# Reshaping a nanobody against an mRNA interferase

## The starting design

The starting design was a 124-residue nanobody (VHH) with no reliably predicted position on its target, an mRNA interferase. All structures and effects on binding described here were computed, not measured.

Target: MGVTSLAYQRGDVVWVDLDPATGSEINKCRPCLIVQRNAANETSPTTIVAPIGDARGAKGNVLNIFLAAGTGGVRKDSLVICNQIRTIDAVRIDGKLGAVPAPVMAAVEKGVRVILDL

Starting nanobody: QVQLQESGGGLVQAGGSLRLSCAASGRDIDIKLMGWFRQAPGKEREFVAAVWRISRTTYYADSVKGRFTISRDNAKNTVFLQMNSLKPEDTAVYYCAGTDYTYYYSDPSSYEYWGKGTQVTVSS

Folding the sequences together gives this model.
């Protein structure tokens, strides 16, 4: 059986080009956290990511999960931005920086549940 | 150990054109973002343009939009700056720069690799 699969998995931090974007959508090339379940990653040309941005001194909240520099391969204190999750085609991915630990994934899951009212 | 080498600078009259090239060499030369900065005497180094490796998404300083075009050839690890409709205020040393990580494409402190620069002089 020939199945196109994503080379990356849930919890991976990858470089993604988010342009083009419209309005207040997060844009530019930046690290992103893969949040799509792996069963879907194994069978789809697309995945779902949460963008990662510069923390700029912020310590995070329920929707913006703090990553200390070094976590998942980020080089600066950063935030996983749960209210900007986005489906992307895997061709937008330009390599892996690392993976986040399970507690970070749990916090991101909570943030996604909150923003989606689940 | 990435090394950047610029070429194509020179003297040109106002209204003219120049094309700068910057070749990257070294081990594992897979630079995510490449671009150009410039510095005129007595002024701060300023952003000109940048381009991402895979998406080819480009960014330009407002002062050069519509006149300059950045492009890259990933097979040759080379970035180009086509400069048209040149003005005397474009006179500067142009530096090629690259980085594997940045949230801020126009901030020179975000760039890890720098060339030695090439002089562009635009006469009236």
């Amino acid at each position: 059986m020939g199945v196109t699969s994503l080379a990356y998995q849930r919890g991976d931090v990858v470089w993604v080009d988010l342009d083009p974007a419209t309005g207040s959508e997060i844009n530019k090339c930046r690290p992103c956290l893969i949040v799509q379940r792996n069963a879907a990653n194994e069978t789809s040309p697309t995945t779902i990511v949460a963008p990662i941005g510069d923390a700029r001194g912020a310590k995070g909240n329920v929707l913006n999960i703090f990553l200390a520099a070094g976590t998942g391969g980020v080089r600066k204190d950063s935030l996983v931005i749960c209210n900007q999750i986005r489906t992307i085609d895997a061709v937008r991915i330009d390599g892996k920086l690392g993976a986040v630990p399970a507690p970070v994934m749990a916090a991101v899951e909570k943030g996604v549940r909150v923003i989606l009212d689940l | 150990q990435v090394q950047l080498q610029e070429s194509g600078g020179g003297l040109v009259q106002a209204g003219g054109s120049l094309r700068l090239s910057c070749a990257a060499s070294g081990r594992d030369i897979d630079i995510k973002l490449m671009g150009w900065f410039r510095q005129a005497p007595g002024k701060e180094r300023e952003f000109v343009a940048a381009v991402w490796r895979i998406s080819r998404t480009t960014y330009y300083a407002d002062s050069v939009k519509g006149r300059f075009t950045i492009s890259r050839d990933n097979a040759k690890n080379t970035v180009f700056l086509q400069m048209n409709s040149l003005k005397p205020e474009d006179t500067a040393v142009y530096y090629c720069a690259g980085t594997d990580y940045t949230y801020y494409y126009s901030d020179p402190s975000s760039y890890e690799y720098w060339g030695k620069g090439t002089q562009v002089t635009v006469s009236s």

Residues are numbered sequentially along each chain, not by an antibody scheme. Each round made substitutions in the binding loops (CDRs) of the baseline, the best design up to that point.

## Round 1: Y103H and Y104T

With Y103H and Y104T in CDR3, predicted affinity was lower. Two large aromatic side chains became smaller, polar ones, but neither design had a dependable pose, so contacts could not explain the loss. Both tyrosines stayed.

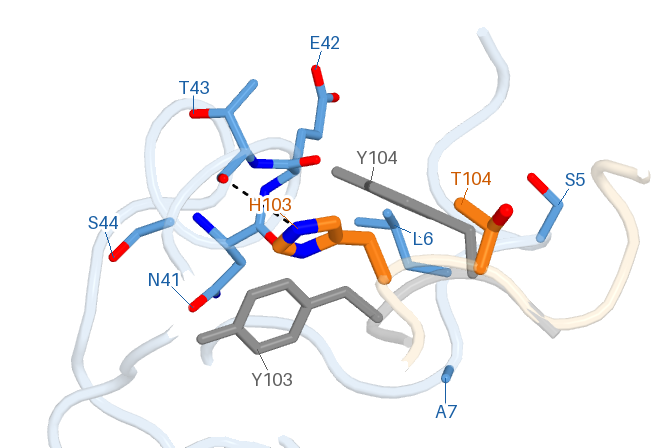
Y103H and Y104T near target Asn41, Glu42 and Thr43, with the old binder laid onto the new pose (old side chains gray, new ones orange, target residues blue). Only one of the repeated predictions is pictured each time, with dashes for its possible hydrogen bonds; the text counts only contacts that most of the models share.

## Round 2: Y59V

The CDR2 substitution Y59V left predicted affinity about the same. The nanobody's placement was uncertain with either the aromatic ring or the small, branched valine, and the starting design remained the baseline.

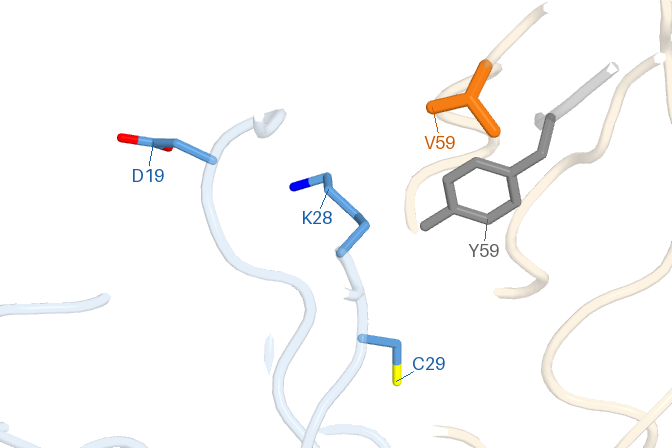
Y59V with target Asp19, Lys28 and Cys29.

## Round 3: D100H and T102N

Together, D100H and T102N were predicted to impair binding. They removed a negative charge from CDR3 and exchanged a hydroxyl for an amide, but with no settled pose the cause was unclear. Neither was kept.

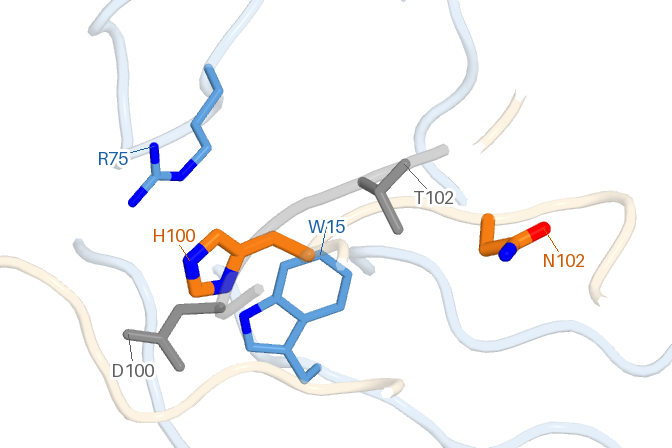
D100H and T102N with target Trp15 and Arg75.

## Round 4: I54L

I54L in CDR2 was expected to enhance affinity. The nanobody now took a well-defined pose, with its Leu54 resting against target Arg92 and Asp94. Leucine is the same size as isoleucine but branches farther from the backbone, which may have suited the carbon portions of these charged side chains. This design became the baseline.

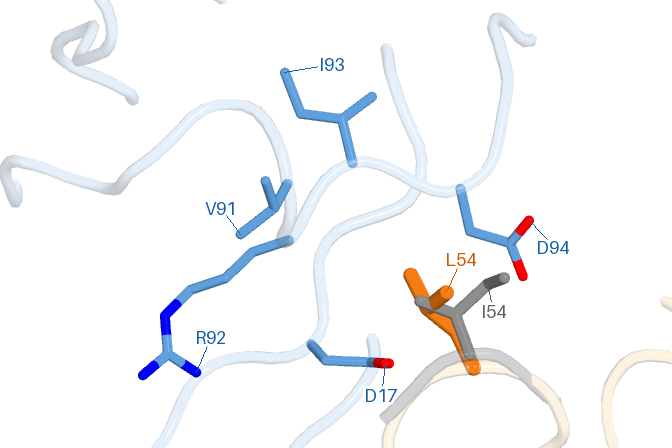
I54L with target Val91, Arg92, Ile93 and Asp94.

## Round 5: Y101F and S110D

Predicted affinity was higher with Y101F and S110D in CDR3, and both were carried forward. Binder Tyr101 had lain against target Trp15, Pro31, Val74 and Arg75, hydrogen bonding to the Arg75 backbone. Phenylalanine gave up that bond, kept the packing and also reached target Leu97. Binder Ser110 had lacked a steady partner, whereas Asp110 formed a salt bridge with target Lys76.

Elsewhere, binder Trp52, Tyr59 and Tyr104 lost contacts with target Asn27, Lys28 and Arg56, respectively. A better nonpolar fit, the new charge pair or both may have outweighed those losses.

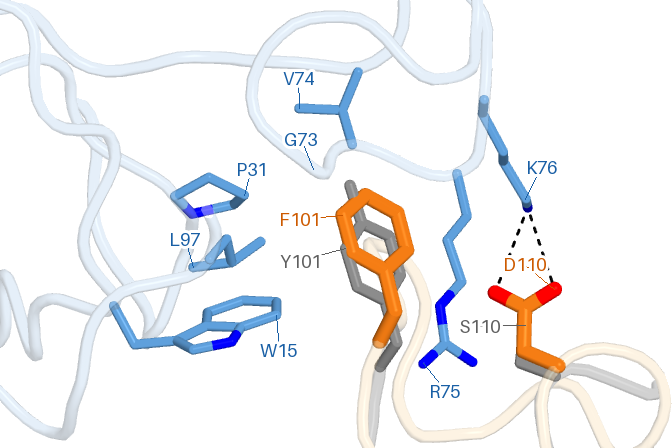
Y101F and S110D with target Trp15, Pro31, Val74, Arg75, Lys76 and Leu97.

## Round 6: W52R and F101Y

The variant carrying W52R in CDR2 and F101Y in CDR3 was expected to be a much weaker binder, and it could not be placed reliably. Binder Trp52 had leaned on target Trp15 and Cys29, while binder Phe101 touched the same tryptophan. Both substitutions brought polar groups to a mostly nonpolar surface, a plausible cost that this round could not divide between them. The baseline stood.

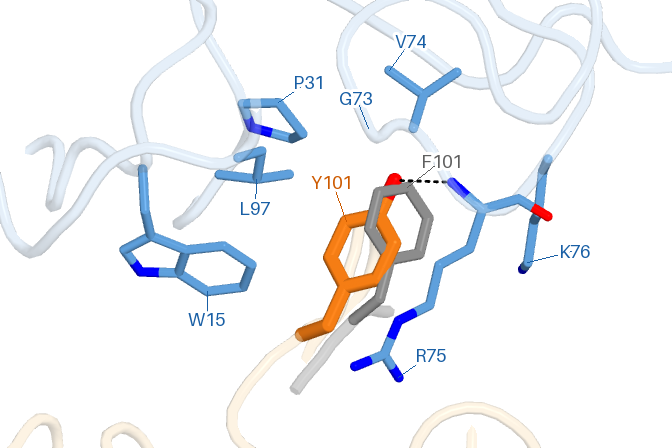
F101Y with target Trp15, Pro31, Val74, Arg75 and Leu97.

## Round 7: K32R and Y105H

K32R in CDR1 and Y105H in CDR3 were predicted to improve binding, and both joined the baseline. Like the lysine before it, binder Arg32 touched target Trp15 and hydrogen bonded to the backbone of target Asp94, although the salt bridge to Asp94 gave way to packing. Binder Tyr105 had contacted target Lys28, while His105 found no lasting partner. Arginine's flat guanidinium group may suit a tryptophan neighbor, but the contacts did not clearly explain the gain or single out either substitution.

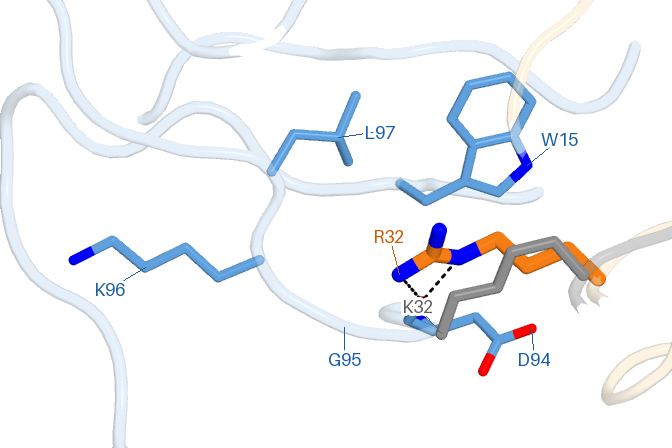
K32R with target Trp15, Asp94 and Gly95.

## Round 8: R32N and D110Y

Combining R32N with D110Y was expected to reduce affinity sharply, and the pose became uncertain. Asparagine was probably too short to span target Trp15 and Asp94 as binder Arg32 had, and a neutral tyrosine could not replace the salt bridge from binder Asp110 to target Lys76. Either loss might have dominated. The pair was discarded.

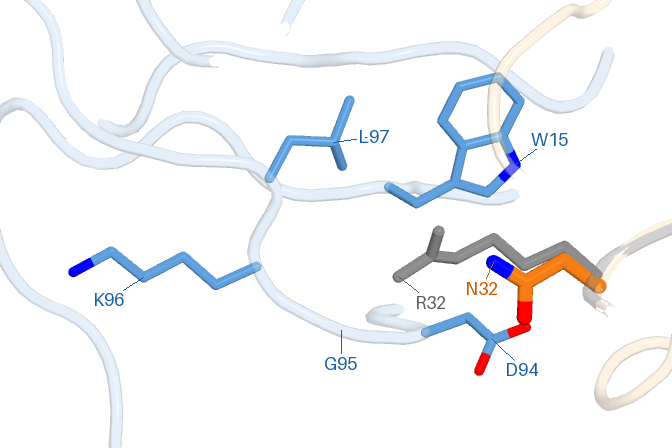
R32N with target Trp15 and Asp94, the variant laid onto the earlier design's pose.

## Round 9: D30N

D30N in CDR1 gave higher predicted affinity and was retained. Neither aspartate nor asparagine at this position touched the target consistently, but a salt bridge appeared between binder Asp100 and target Arg75. The benefit therefore seemed indirect, perhaps because removing a charge let the loops settle differently.

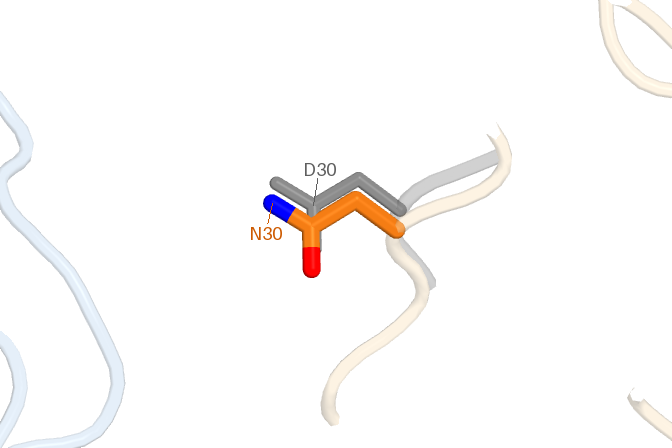
D30N, with no target residue close enough to be drawn.

## Round 10: Y103G

After Y103G in CDR3, predicted affinity was far lower. Binder Tyr103 had nestled among target Pro31, Ile52, Gly53, Asp54 and Lys76 and hydrogen bonded to target Ser78. With glycine, no clear pose remained. Removing the side chain probably emptied this site and also loosened the loop. Tyr103 stayed.

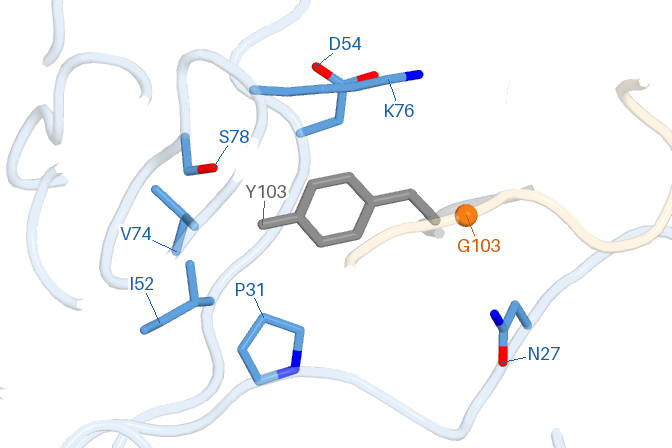
Y103G with target Pro31, Ile52, Asp54, Lys76 and Ser78, the variant laid onto the earlier design's pose.

## Round 11: F101Y

Made on its own, F101Y was predicted to impair binding. Tyrosine touched the same five target residues as phenylalanine and added a hydrogen bond to the backbone of target Arg75. Binder Ser55 and Thr57 also gained hydrogen bonds to target Asp17, but binder Asp100 lost its salt bridge with target Arg75.

More hydrogen bonds thus did not mean a better design. Placing a hydroxyl in a largely nonpolar patch may have cost more than it returned, or it may have disturbed the adjacent charge pair. The baseline kept Phe101.

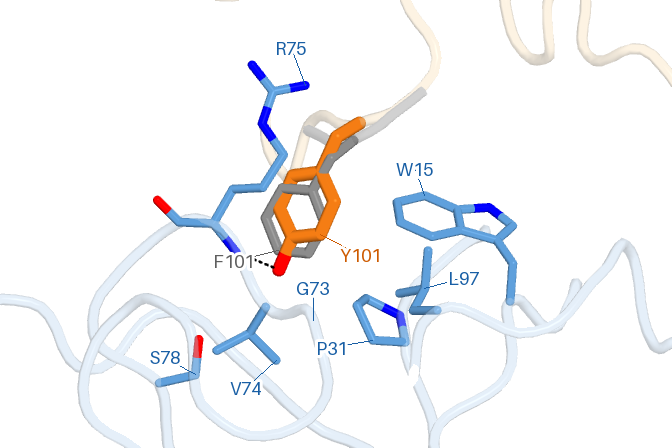
F101Y with target Trp15, Pro31, Val74, Arg75 and Leu97.

## Round 12: S55H and F101E

S55H in CDR2 with F101E in CDR3 was expected to make a far weaker binder, and neither was adopted. Binder Ser55 had touched target Asp17, and binder Phe101 had covered the patch around target Trp15 and Val74. The variant had no dependable placement. A carboxylate would probably suit that patch poorly, although the histidine may also have contributed.

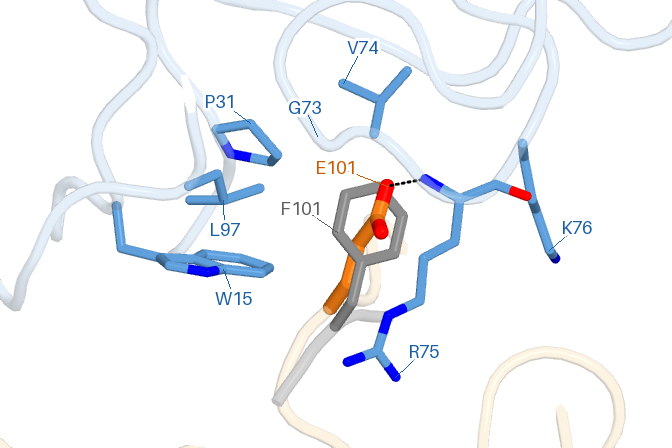
F101E with target Trp15, Pro31, Val74, Arg75 and Leu97.

## Round 13: R32Q and S55D

R32Q and S55D together were predicted to impair binding severely, leaving the pose unresolved. Glutamine may have failed to reproduce the hold of binder Arg32 on target Trp15 and the Asp94 backbone. Meanwhile, replacing binder Ser55 with aspartate would have set a negative charge beside target Asp17, inviting repulsion. The two effects could not be separated, and the baseline was unchanged.

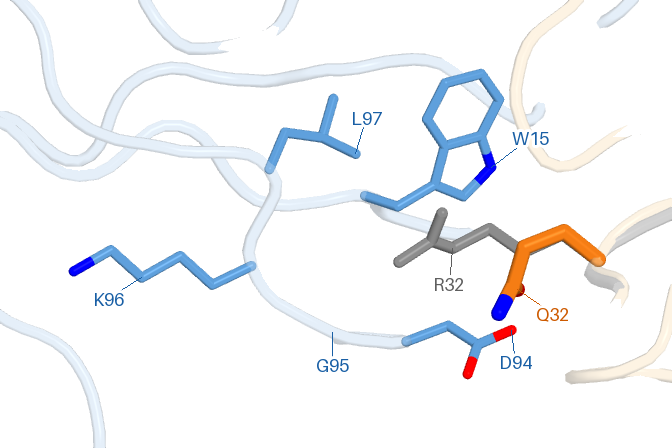
R32Q with target Trp15 and Asp94, the variant laid onto the earlier design's pose.

## Round 14: R53L

The single CDR2 substitution R53L was expected to reduce affinity greatly. Binder Arg53 had formed a salt bridge with target Asp94, whereas leucine made no persistent contact. Neighboring Leu54 also lost its packing against target Arg92, although binder Thr57 gained a hydrogen bond to target Asp17. The charge pair probably anchored this part of the loop, and Arg53 was kept.

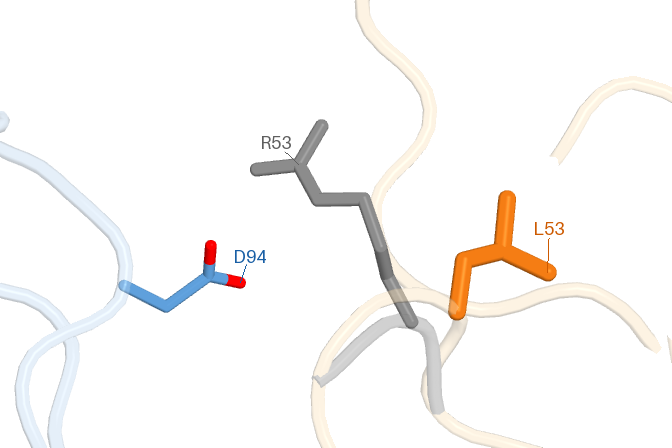
R53L with target Asp94.

## Round 15: S55R and D100S

With S55R in CDR2 and D100S in CDR3, predicted affinity was essentially unchanged. Binder Arg55 kept serine's contact with target Asp17 and added a salt bridge to it, but came close to the like charge of target Arg92. At binder position 100, the salt bridge to target Arg75 became a hydrogen bond. Binder Leu54 and Glu112 gained packing against target Ile93 and Arg75, respectively. Gains and costs may have canceled, and the pair was not carried forward.

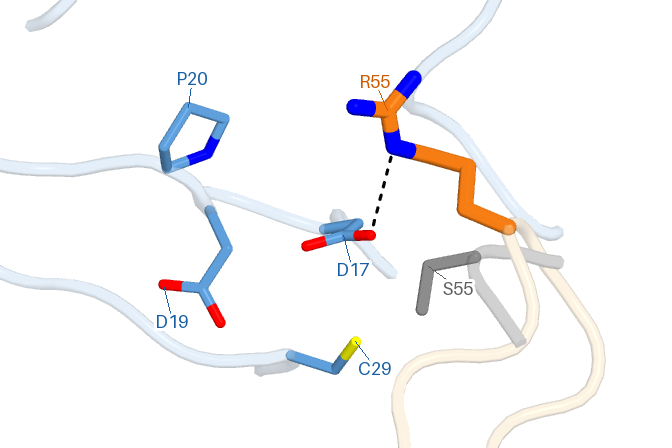
S55R with target Asp17, Asp19, Pro20 and Cys29.

## The final design

The best design was the baseline reached in round 9, carrying D30N, K32R, I54L, Y101F, Y105H and S110D. Its predicted affinity was far higher than that of the starting nanobody, and its modelled interface was well defined.

Final nanobody: QVQLQESGGGLVQAGGSLRLSCAASGRDINIRLMGWFRQAPGKEREFVAAVWRLSRTTYYADSVKGRFTISRDNAKNTVFLQMNSLKPEDTAVYYCAGTDFTYYHSDPSDYEYWGKGTQVTVSS

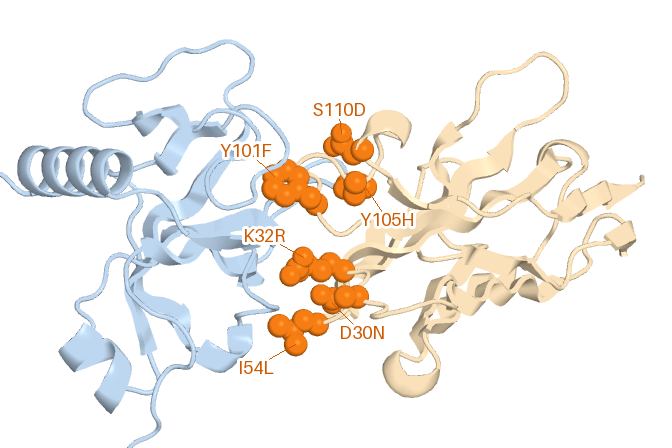
The whole final complex, with the target pale blue, the binder pale orange and the side chains that differ from the start as orange spheres.

## What this target wants from a binder

The predictions favored aromatic side chains on the target's nonpolar surface. Binder Phe101 covered target Trp15, Pro31, Val74 and Leu97, and did better there than tyrosine. Binder Tyr103 combined packing around target Ile52 with a hydrogen bond to target Ser78. Binder Trp52 met target Trp15, Asn27 and Cys29, although its contribution was never isolated.

Around these rings, the favored design matched the target's charges. Binder Arg53 paired with target Asp94, with binder Leu54 packed alongside and binder Arg32 linking the Asp94 backbone to target Trp15. In CDR3, Asp100 and Glu112 paired with target Arg75, and Asp110 with target Lys76. Binder Tyr104 added hydrogen bonds to target Asp54 and Arg56, as did the backbone of binder Thr102 to target Asn27.

The predictions argued most clearly against stripping the side chain from binder position 103 or replacing the charge at 53 with leucine. Paired substitutions suggested, less directly, avoiding charged residues at binder positions 52 and 101, neutral amides at 32, an acid at 55 and loss of the acid at 110. Added hydrogen bonds or salt bridges brought no predicted advantage when an existing charge pair was lost along the way.